The target was an Asp23/Gls24 family envelope stress response protein from Eubacteriales.

Target sequence: MEPKNNKATGSMKISEEVVATIVKSVLSEIEGVHSLATRPVAPSEMLMKNASLKPITIYLSADVAAIDICVNLCFGVKLKSIAEQIQQKVKDTVQDMTGIAVSKVNVFVAGAKPKEQA

Starting binder: MSRRERALAELYRSVREGDPIARARVPLSPEGEEEEWNVEFIIRYEPEERELILAFIERVMREFEADEAAQ

Predicted structure:
């Protein structure tokens, strides 16, 4: 068992940006995820100053993270399978690399796109 | 009709009717314990994409119908 003694451990160094970078890397490995998507908003929602449009939004509280992920999926994927893969892989990888517990991974589907090979 | 089926049917109708944004919260579990783990559709589409999006939703509807039958 290796002690973790670098200054980047825990909440001291880990930022939303670091977690988001990890999430992007994980998503790039999941077949069936076409691309990250900016979350569409209704005009009424644009009046809210703190509305998140980012494809990946991290909510950190006391070493626990909730993660919102918005993606376009490839047409023809099995939604339940892809959503579960996203949720499980993102949770596992973030926890493994950062030590931050992940309480929830919310998946938002902004659309479907043809695969690159069509 | 399950909550997943109703949510997907509403999503389909919204896209078919040309709503500017079609939204639905779809639980991954048929039991409706969606609060922790769910998928939310928030779809804005171009007119030329409408048919693809409708086909996509239909395939998801059939997927979840098969999933419920397997339980």
């Amino acid at each position: 068992m290796e002690p973790k003694n670098n200054k980047a451990t825990g909440s001291m160094k880990i930022s939303e940006e670091v977690v988001a970078t990890i999430v992007k890397s994980v998503l790039s490995e999941i077949e069936g995820v076409h691309s990250l998507a900016t979350r569409p908003v209704a005009p009424s929602e644009m009046l809210m100053k703190n509305a998140s449009l980012k494809p990946i939004t991290i909510y950190l509280s006391a070493d626990v993270a909730a993660i919102d992920i918005c993606v376009n999926l490839c047409f023809g994927v099995k939604l339940k399978s892809i959503a579960e893969q996203i949720q499980q892989k993102v949770k596992d990888t973030v926890q493994d690399m950062t030590g931050i517990a992940v309480s929830k991974v919310n998946v938002f589907v902004a659309g479907a796109k043809p695969k690159e090979q069509a | 009709m399950s909550r997943r089926e109703r949510a997907l049917a509403e999503l389909y109708r919204s896209v078919r009717e040309g709503d500017p944004i079609a939204r639905a919260r779809v639980p991954l579990s048929p039991e409706g314990e969606e609060e922790e783990w769910n998928v939310e559709f928030i779809i804005r589409y171009e007119p030329e994409e409408r048919e693809l999006i409708l086909a996509f939703i239909e395939r998801v509807m059939r997927e979840f119908e098969a999933d419920e039958a397997a339980q």

All structures and outcomes here were predicted by a model rather than measured, and real binding may differ.

## Round 1

Mutating the binder's asparagine 38 to aspartate and valine 60 to isoleucine raised predicted affinity, and this became the running best. Loop residue 38 only grazed the target either way, while helix residue 60 stayed against target Leu79. The larger isoleucine may have filled that hydrophobic contact better, but neither mutation was tested alone.

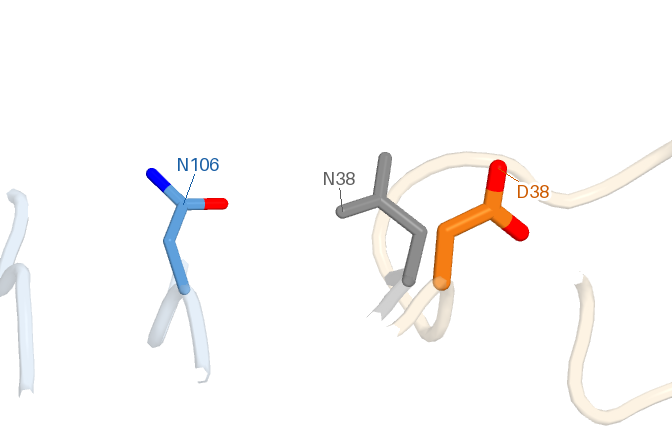
Asparagine 38 to aspartate near target Asn106, with the old side chain gray, the new one orange and the target blue. Only one of the repeated predictions is pictured each time, with dashes for its possible hydrogen bonds; the discussion ignores those that don't recur across predictions.

## Round 2

With aspartate 38 to threonine, valine 39 to alanine, glutamate 49 to aspartate and phenylalanine 64 to leucine, the design ranked far worse. The model could not place it reliably. Binder Glu49 had formed a salt bridge with target Lys113, and binder Phe64 had rested on target Leu79, so shorter side chains may have fallen out of reach.

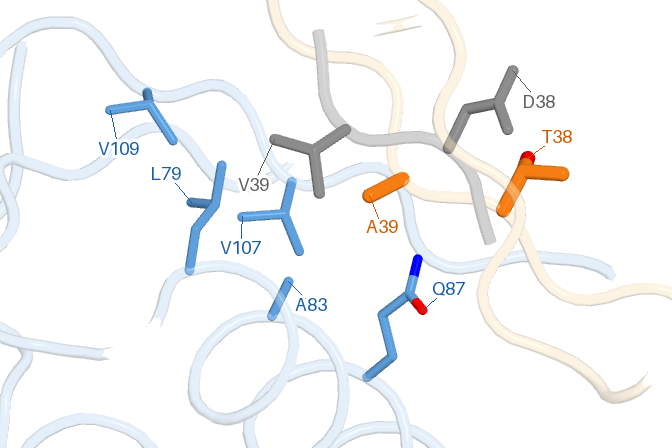
Valine 39 to alanine and aspartate 38 to threonine, with target Leu79, Ala83, Gln87, Val107 and Val109.

## Round 3

Predicted affinity fell with isoleucine 42 to asparagine and arginine 59 to proline. Strand residue 42 kept its backbone hydrogen bond to target Val109 but lost its packing against Arg39 and Phe108 there. Proline gave up contact with target Phe75 and may also have strained the binder's second helix.

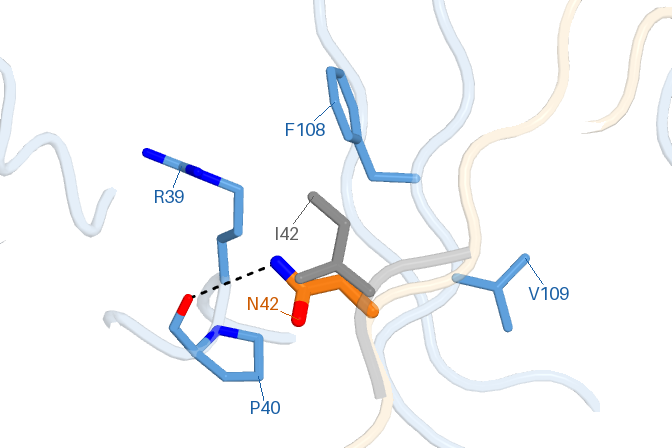
Isoleucine 42 to asparagine, with target Arg39, Pro40, Phe108 and Val109.

## Round 4

Leucine 28 to glycine, valine 39 to threonine, arginine 44 to glutamine and aspartate 67 to valine made binding far less likely, by the model. No dependable pose emerged. Binder residues 28, 44 and 67 had engaged target Leu79, Pro40 and Lys80 respectively, so separate parts of the interface may have weakened together.

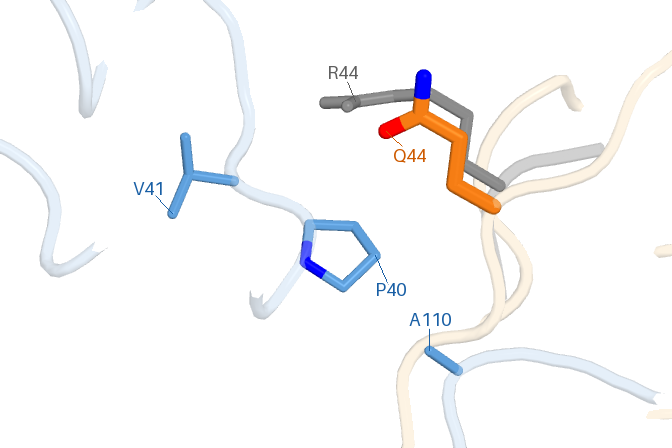
Arginine 44 to glutamine, overlaid on the earlier pose near target Pro40, Val41 and Ala110.

## Round 5

The pairing of leucine 28 to aspartate and aspartate 67 to threonine ranked worse. The leucine's contact with target Leu79 disappeared, as did the salt bridge from position 67 to target Lys80. A carboxylate is a poor partner for leucine, and threonine has no charge to offer lysine, so either loss could have mattered.

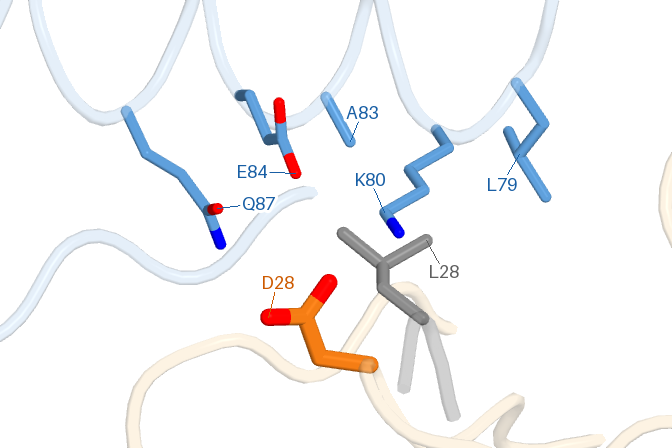
Leucine 28 to aspartate, with target Leu79, Lys80, Ala83, Glu84 and Gln87.

## Round 6

After leucine 28 to threonine, valine 39 to glycine, arginine 44 to alanine and leucine 52 to methionine, predicted affinity fell sharply. The complex was too uncertain to read contacts from. Glycine may have loosened the binder strand that paired with the target, and alanine offered less surface to target Pro40.

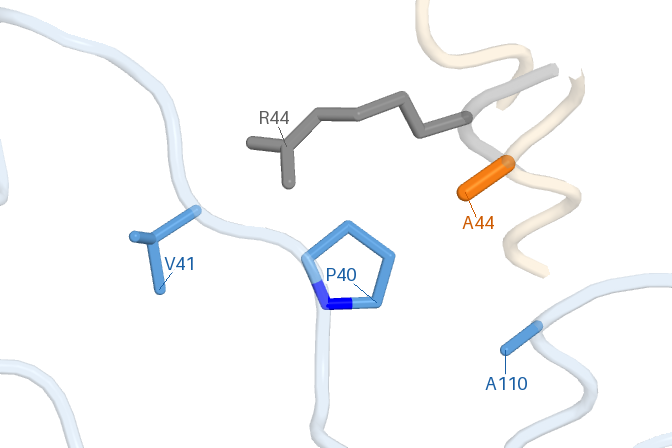
Arginine 44 to alanine, overlaid on the earlier pose near target Pro40, Val41 and Ala110.

## Round 7

Isoleucine 42 to valine with arginine 59 to histidine left the ranking about level. Valine lost target Phe108 but preserved the packing on Arg39 and Pro40 and the backbone bond to Val109. Histidine exchanged target Phe75 for contact with Gly76 and a hydrogen bond to the Val77 backbone.

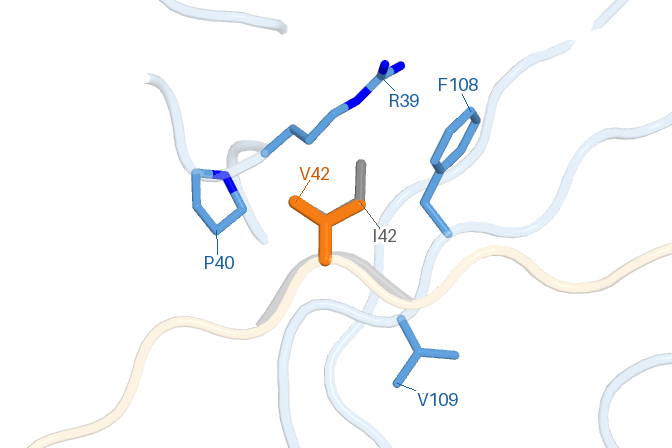
Isoleucine 42 to valine, with target Arg39, Pro40, Phe108 and Val109.

## Round 8

On its own, arginine 59 to histidine also ranked about the same. Its contact moved from target Phe75 to Gly76, suggesting that the arginine's packing against the aromatic ring was dispensable.

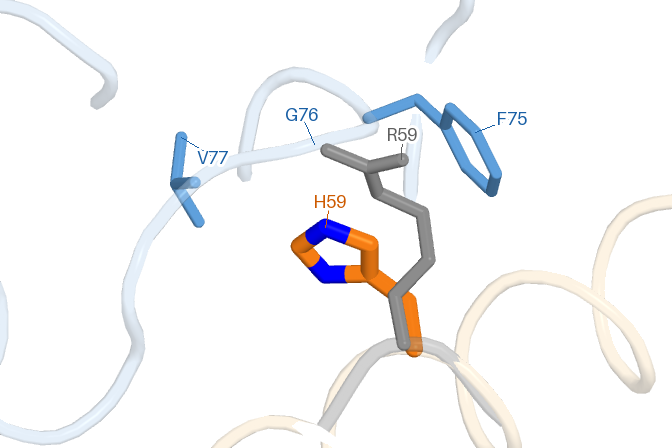
Arginine 59 to histidine, with target Phe75, Gly76 and Val77.

## Round 9

Combining isoleucine 21 to phenylalanine, leucine 52 to valine, phenylalanine 56 to serine and aspartate 67 to tryptophan gave a design that ranked far worse. Its placement was unresolved. Binder Phe56 had nestled among target Leu73, Phe75, Val109 and Ala112, a hydrophobic patch that small, polar serine would fill poorly, though the other mutations may have contributed.

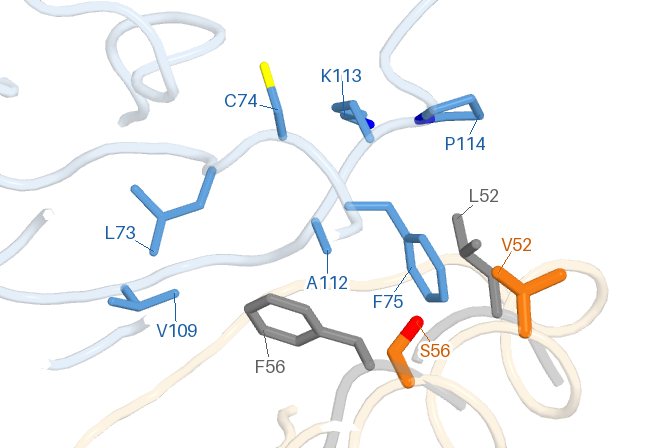
Phenylalanine 56 to serine and leucine 52 to valine, overlaid on the earlier pose near target Leu73, Phe75, Val109, Ala112 and Pro114.

## Round 10

Predicted affinity held roughly steady with leucine 52 to phenylalanine and arginine 59 to histidine. The phenyl ring on the second helix kept target Phe75 and Pro114 and also reached Ala112 and Lys113, while histidine hydrogen-bonded to the target backbone at Gly76 and Val77. Binder Asp67 lost its salt bridge to target Lys80, possibly offsetting those gains.

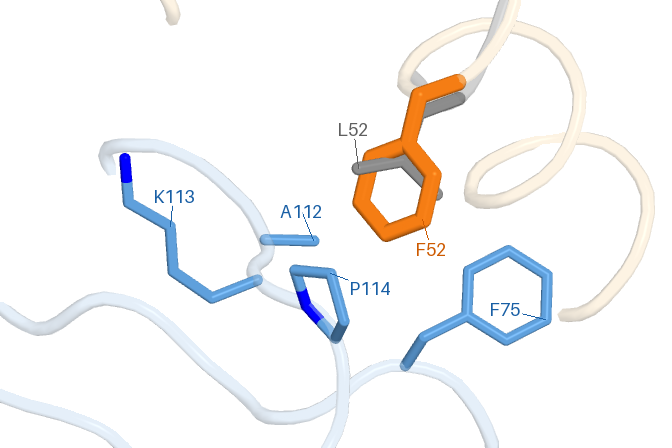
Leucine 52 to phenylalanine, with target Phe75, Ala112, Lys113 and Pro114.

## Round 11

Shortening glutamate 36 to aspartate and glutamate 63 to aspartate made little difference to the ranking. Helix residue 63 still touched target Lys78, but lost its packing on Leu79 and its hydrogen bonds to the Leu79 and Lys80 backbone. Perhaps in compensation, binder Asp36 met target Lys104, and binder Asp67 switched its salt bridge from target Lys80 to Lys78.

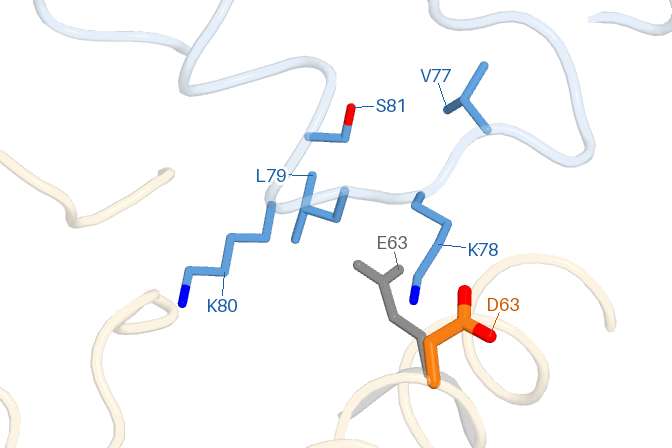
Glutamate 63 to aspartate, with target Val77 through Ser81.

## Round 12

With arginine 44 to glutamine and glutamate 63 to methionine, the design was less likely to bind, by the model. Glutamine stayed on target Pro40 but dropped the hydrogen bond to the Val41 backbone. Methionine lay along target Gly76 to Lys78, lacking a carboxylate to bond with the backbone at the start of the target's helix. The binder's Asp67 salt bridge also went, so lost polar contacts were a plausible cause.

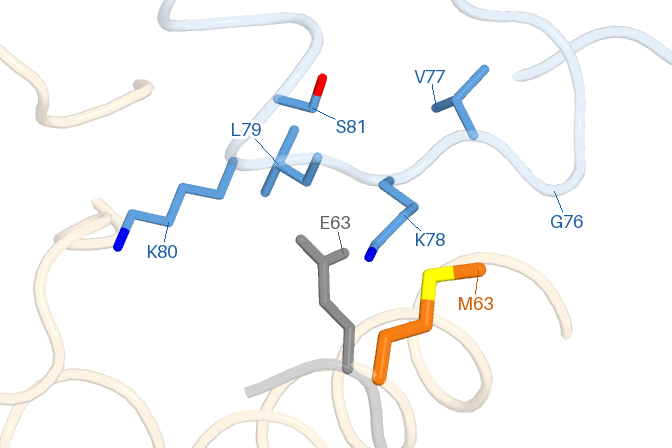
Glutamate 63 to methionine, with target Gly76 through Ser81.

## Round 13

Isoleucine 42 to tryptophan and leucine 52 to tyrosine ranked about even with the running best, still the round 1 design. Tryptophan reproduced the isoleucine's contacts, while tyrosine added packing on target Ala112 and Lys113 and a hydrogen bond to the latter's backbone. Both sites accommodated large rings, but the contacts did not explain why nothing was gained.

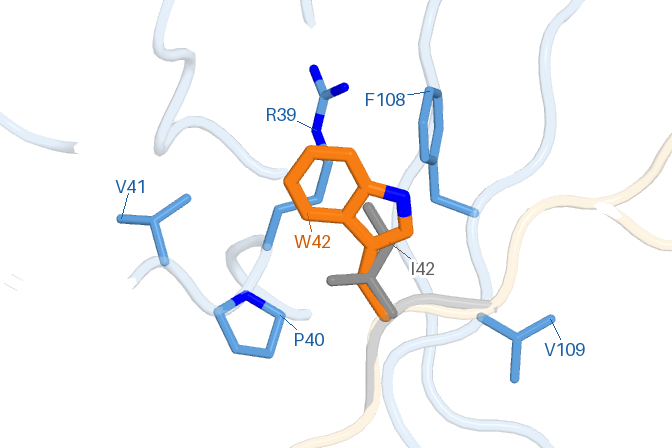
Isoleucine 42 to tryptophan, with target Arg39, Pro40, Val41, Phe108 and Val109.

## Round 14

Methionine 1 to proline, tryptophan 37 to asparagine, isoleucine 42 to valine and leucine 52 to phenylalanine together ranked better, and all were carried forward. Loop residue 37 now hydrogen-bonded to target Gln87 instead of leaning on it, and binder Phe52 again reached target Ala112 and Lys113. Valine retained target Pro40 and the Val109 backbone bond, while residue 1 made no lasting contact. No single mutation could be credited.

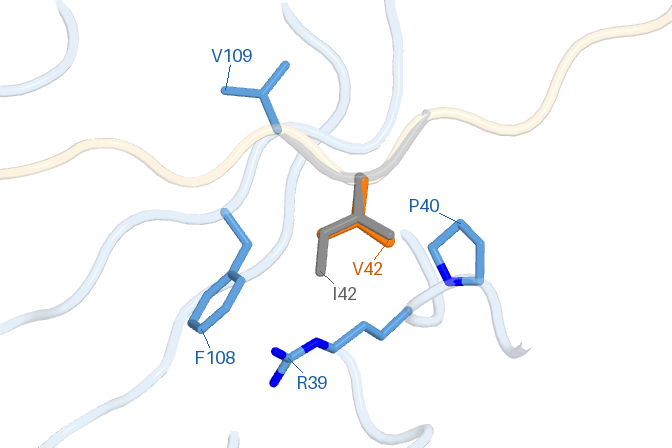
Isoleucine 42 to valine beside target Arg39, Pro40, Phe108 and Val109.

## Round 15

Phenylalanine 52 to glutamine lowered predicted affinity relative to the new running best. Glutamine touched only target Phe75, giving up Ala112, Lys113 and Pro114, and binder Ala55, Phe56 and Arg59 lost contacts too. This patch apparently preferred a broad hydrophobic surface to a flexible amide.

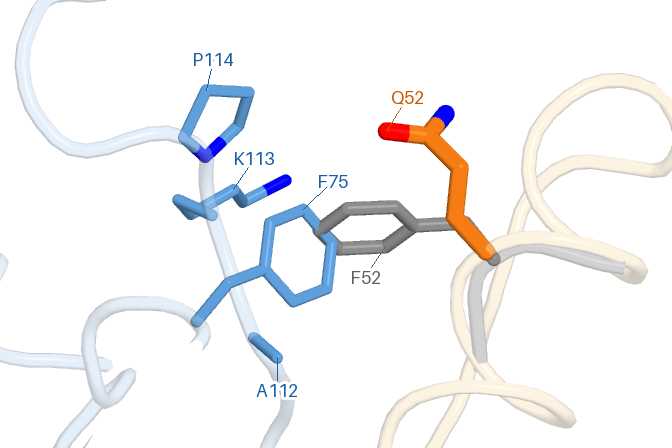
Phenylalanine 52 to glutamine, with target Phe75, Ala112, Lys113 and Pro114.

## Round 16

Glutamate 34 to proline made binding more likely, by the model, and joined the running best. Neither residue steadily contacted the target, but nearby binder Asn37 gained a hydrogen bond to the backbone of target Val105. Proline restricts backbone motion and may have held this loop in a useful shape.

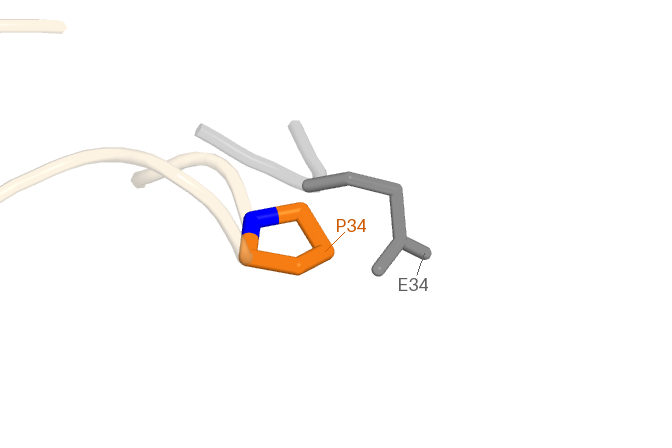
Glutamate 34 to proline, with no target residue near enough to show.

## Round 17

Phenylalanine 41 to histidine ranked far worse. From the binder's pairing strand, the phenyl ring had pressed against target Leu79 and Val109, and with histidine the model found no convincing arrangement. Burying a polar ring between those hydrophobic residues was probably costly.

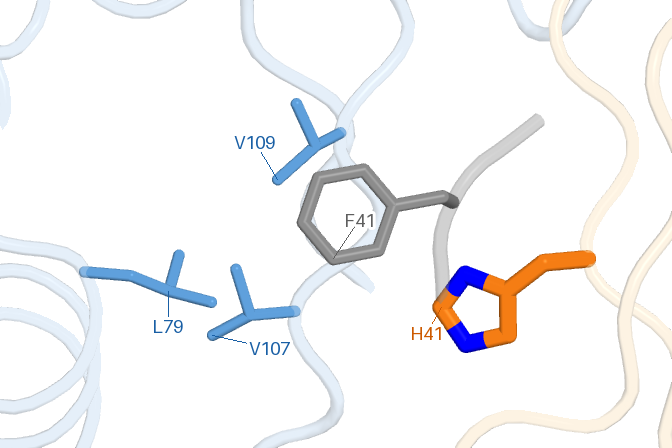
Phenylalanine 41 to histidine, overlaid on the earlier pose near target Leu79, Val107 and Val109.

## The final design

The best design came from round 16. It carried the mutations of rounds 1, 14 and 16 and ranked far better than the start, with a confidently predicted interface.

Final binder: PSRRERALAELYRSVREGDPIARARVPLSPEGEPEENDVEFVIRYEPEEREFILAFIERIMREFEADEAAQ

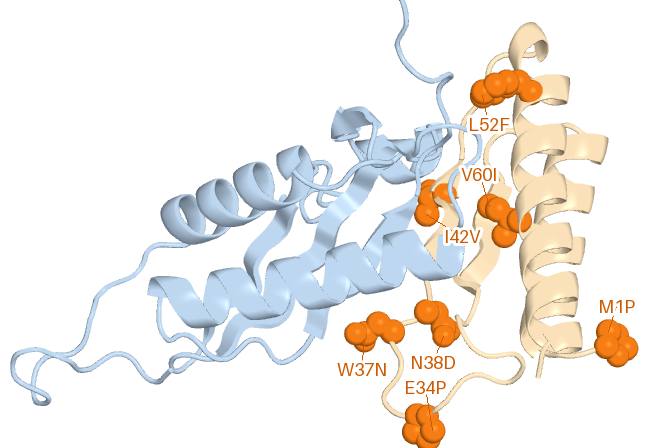
The final complex, with the target pale blue, the binder pale orange and side chains changed from the start as orange spheres.

The predictions favored a binder strand whose residues 40 and 42 paired with the backbone of target Val107 and Val109, surrounded by hydrophobic packing. The clearest preferences were phenylalanine over histidine at binder position 41, facing target Leu79 and Val109, and phenylalanine over glutamine at 52, facing target Phe75 and Ala112 to Pro114. Binder Phe56, Ile60 and Phe64 extended that surface, and position 42 accepted hydrophobic residues from valine to tryptophan.

At the edges, the model favored proline at binder position 34 alongside a hydrogen-bonding Asn37, and seemed to prefer an acid at 63 near target Lys78 to Lys80. Position 59 took arginine or histidine. The predictions argued against small polar replacements in the hydrophobic contacts and, on evidence from combined mutations only, against replacing binder Leu28, Val39 or Arg44 or putting proline into the second helix.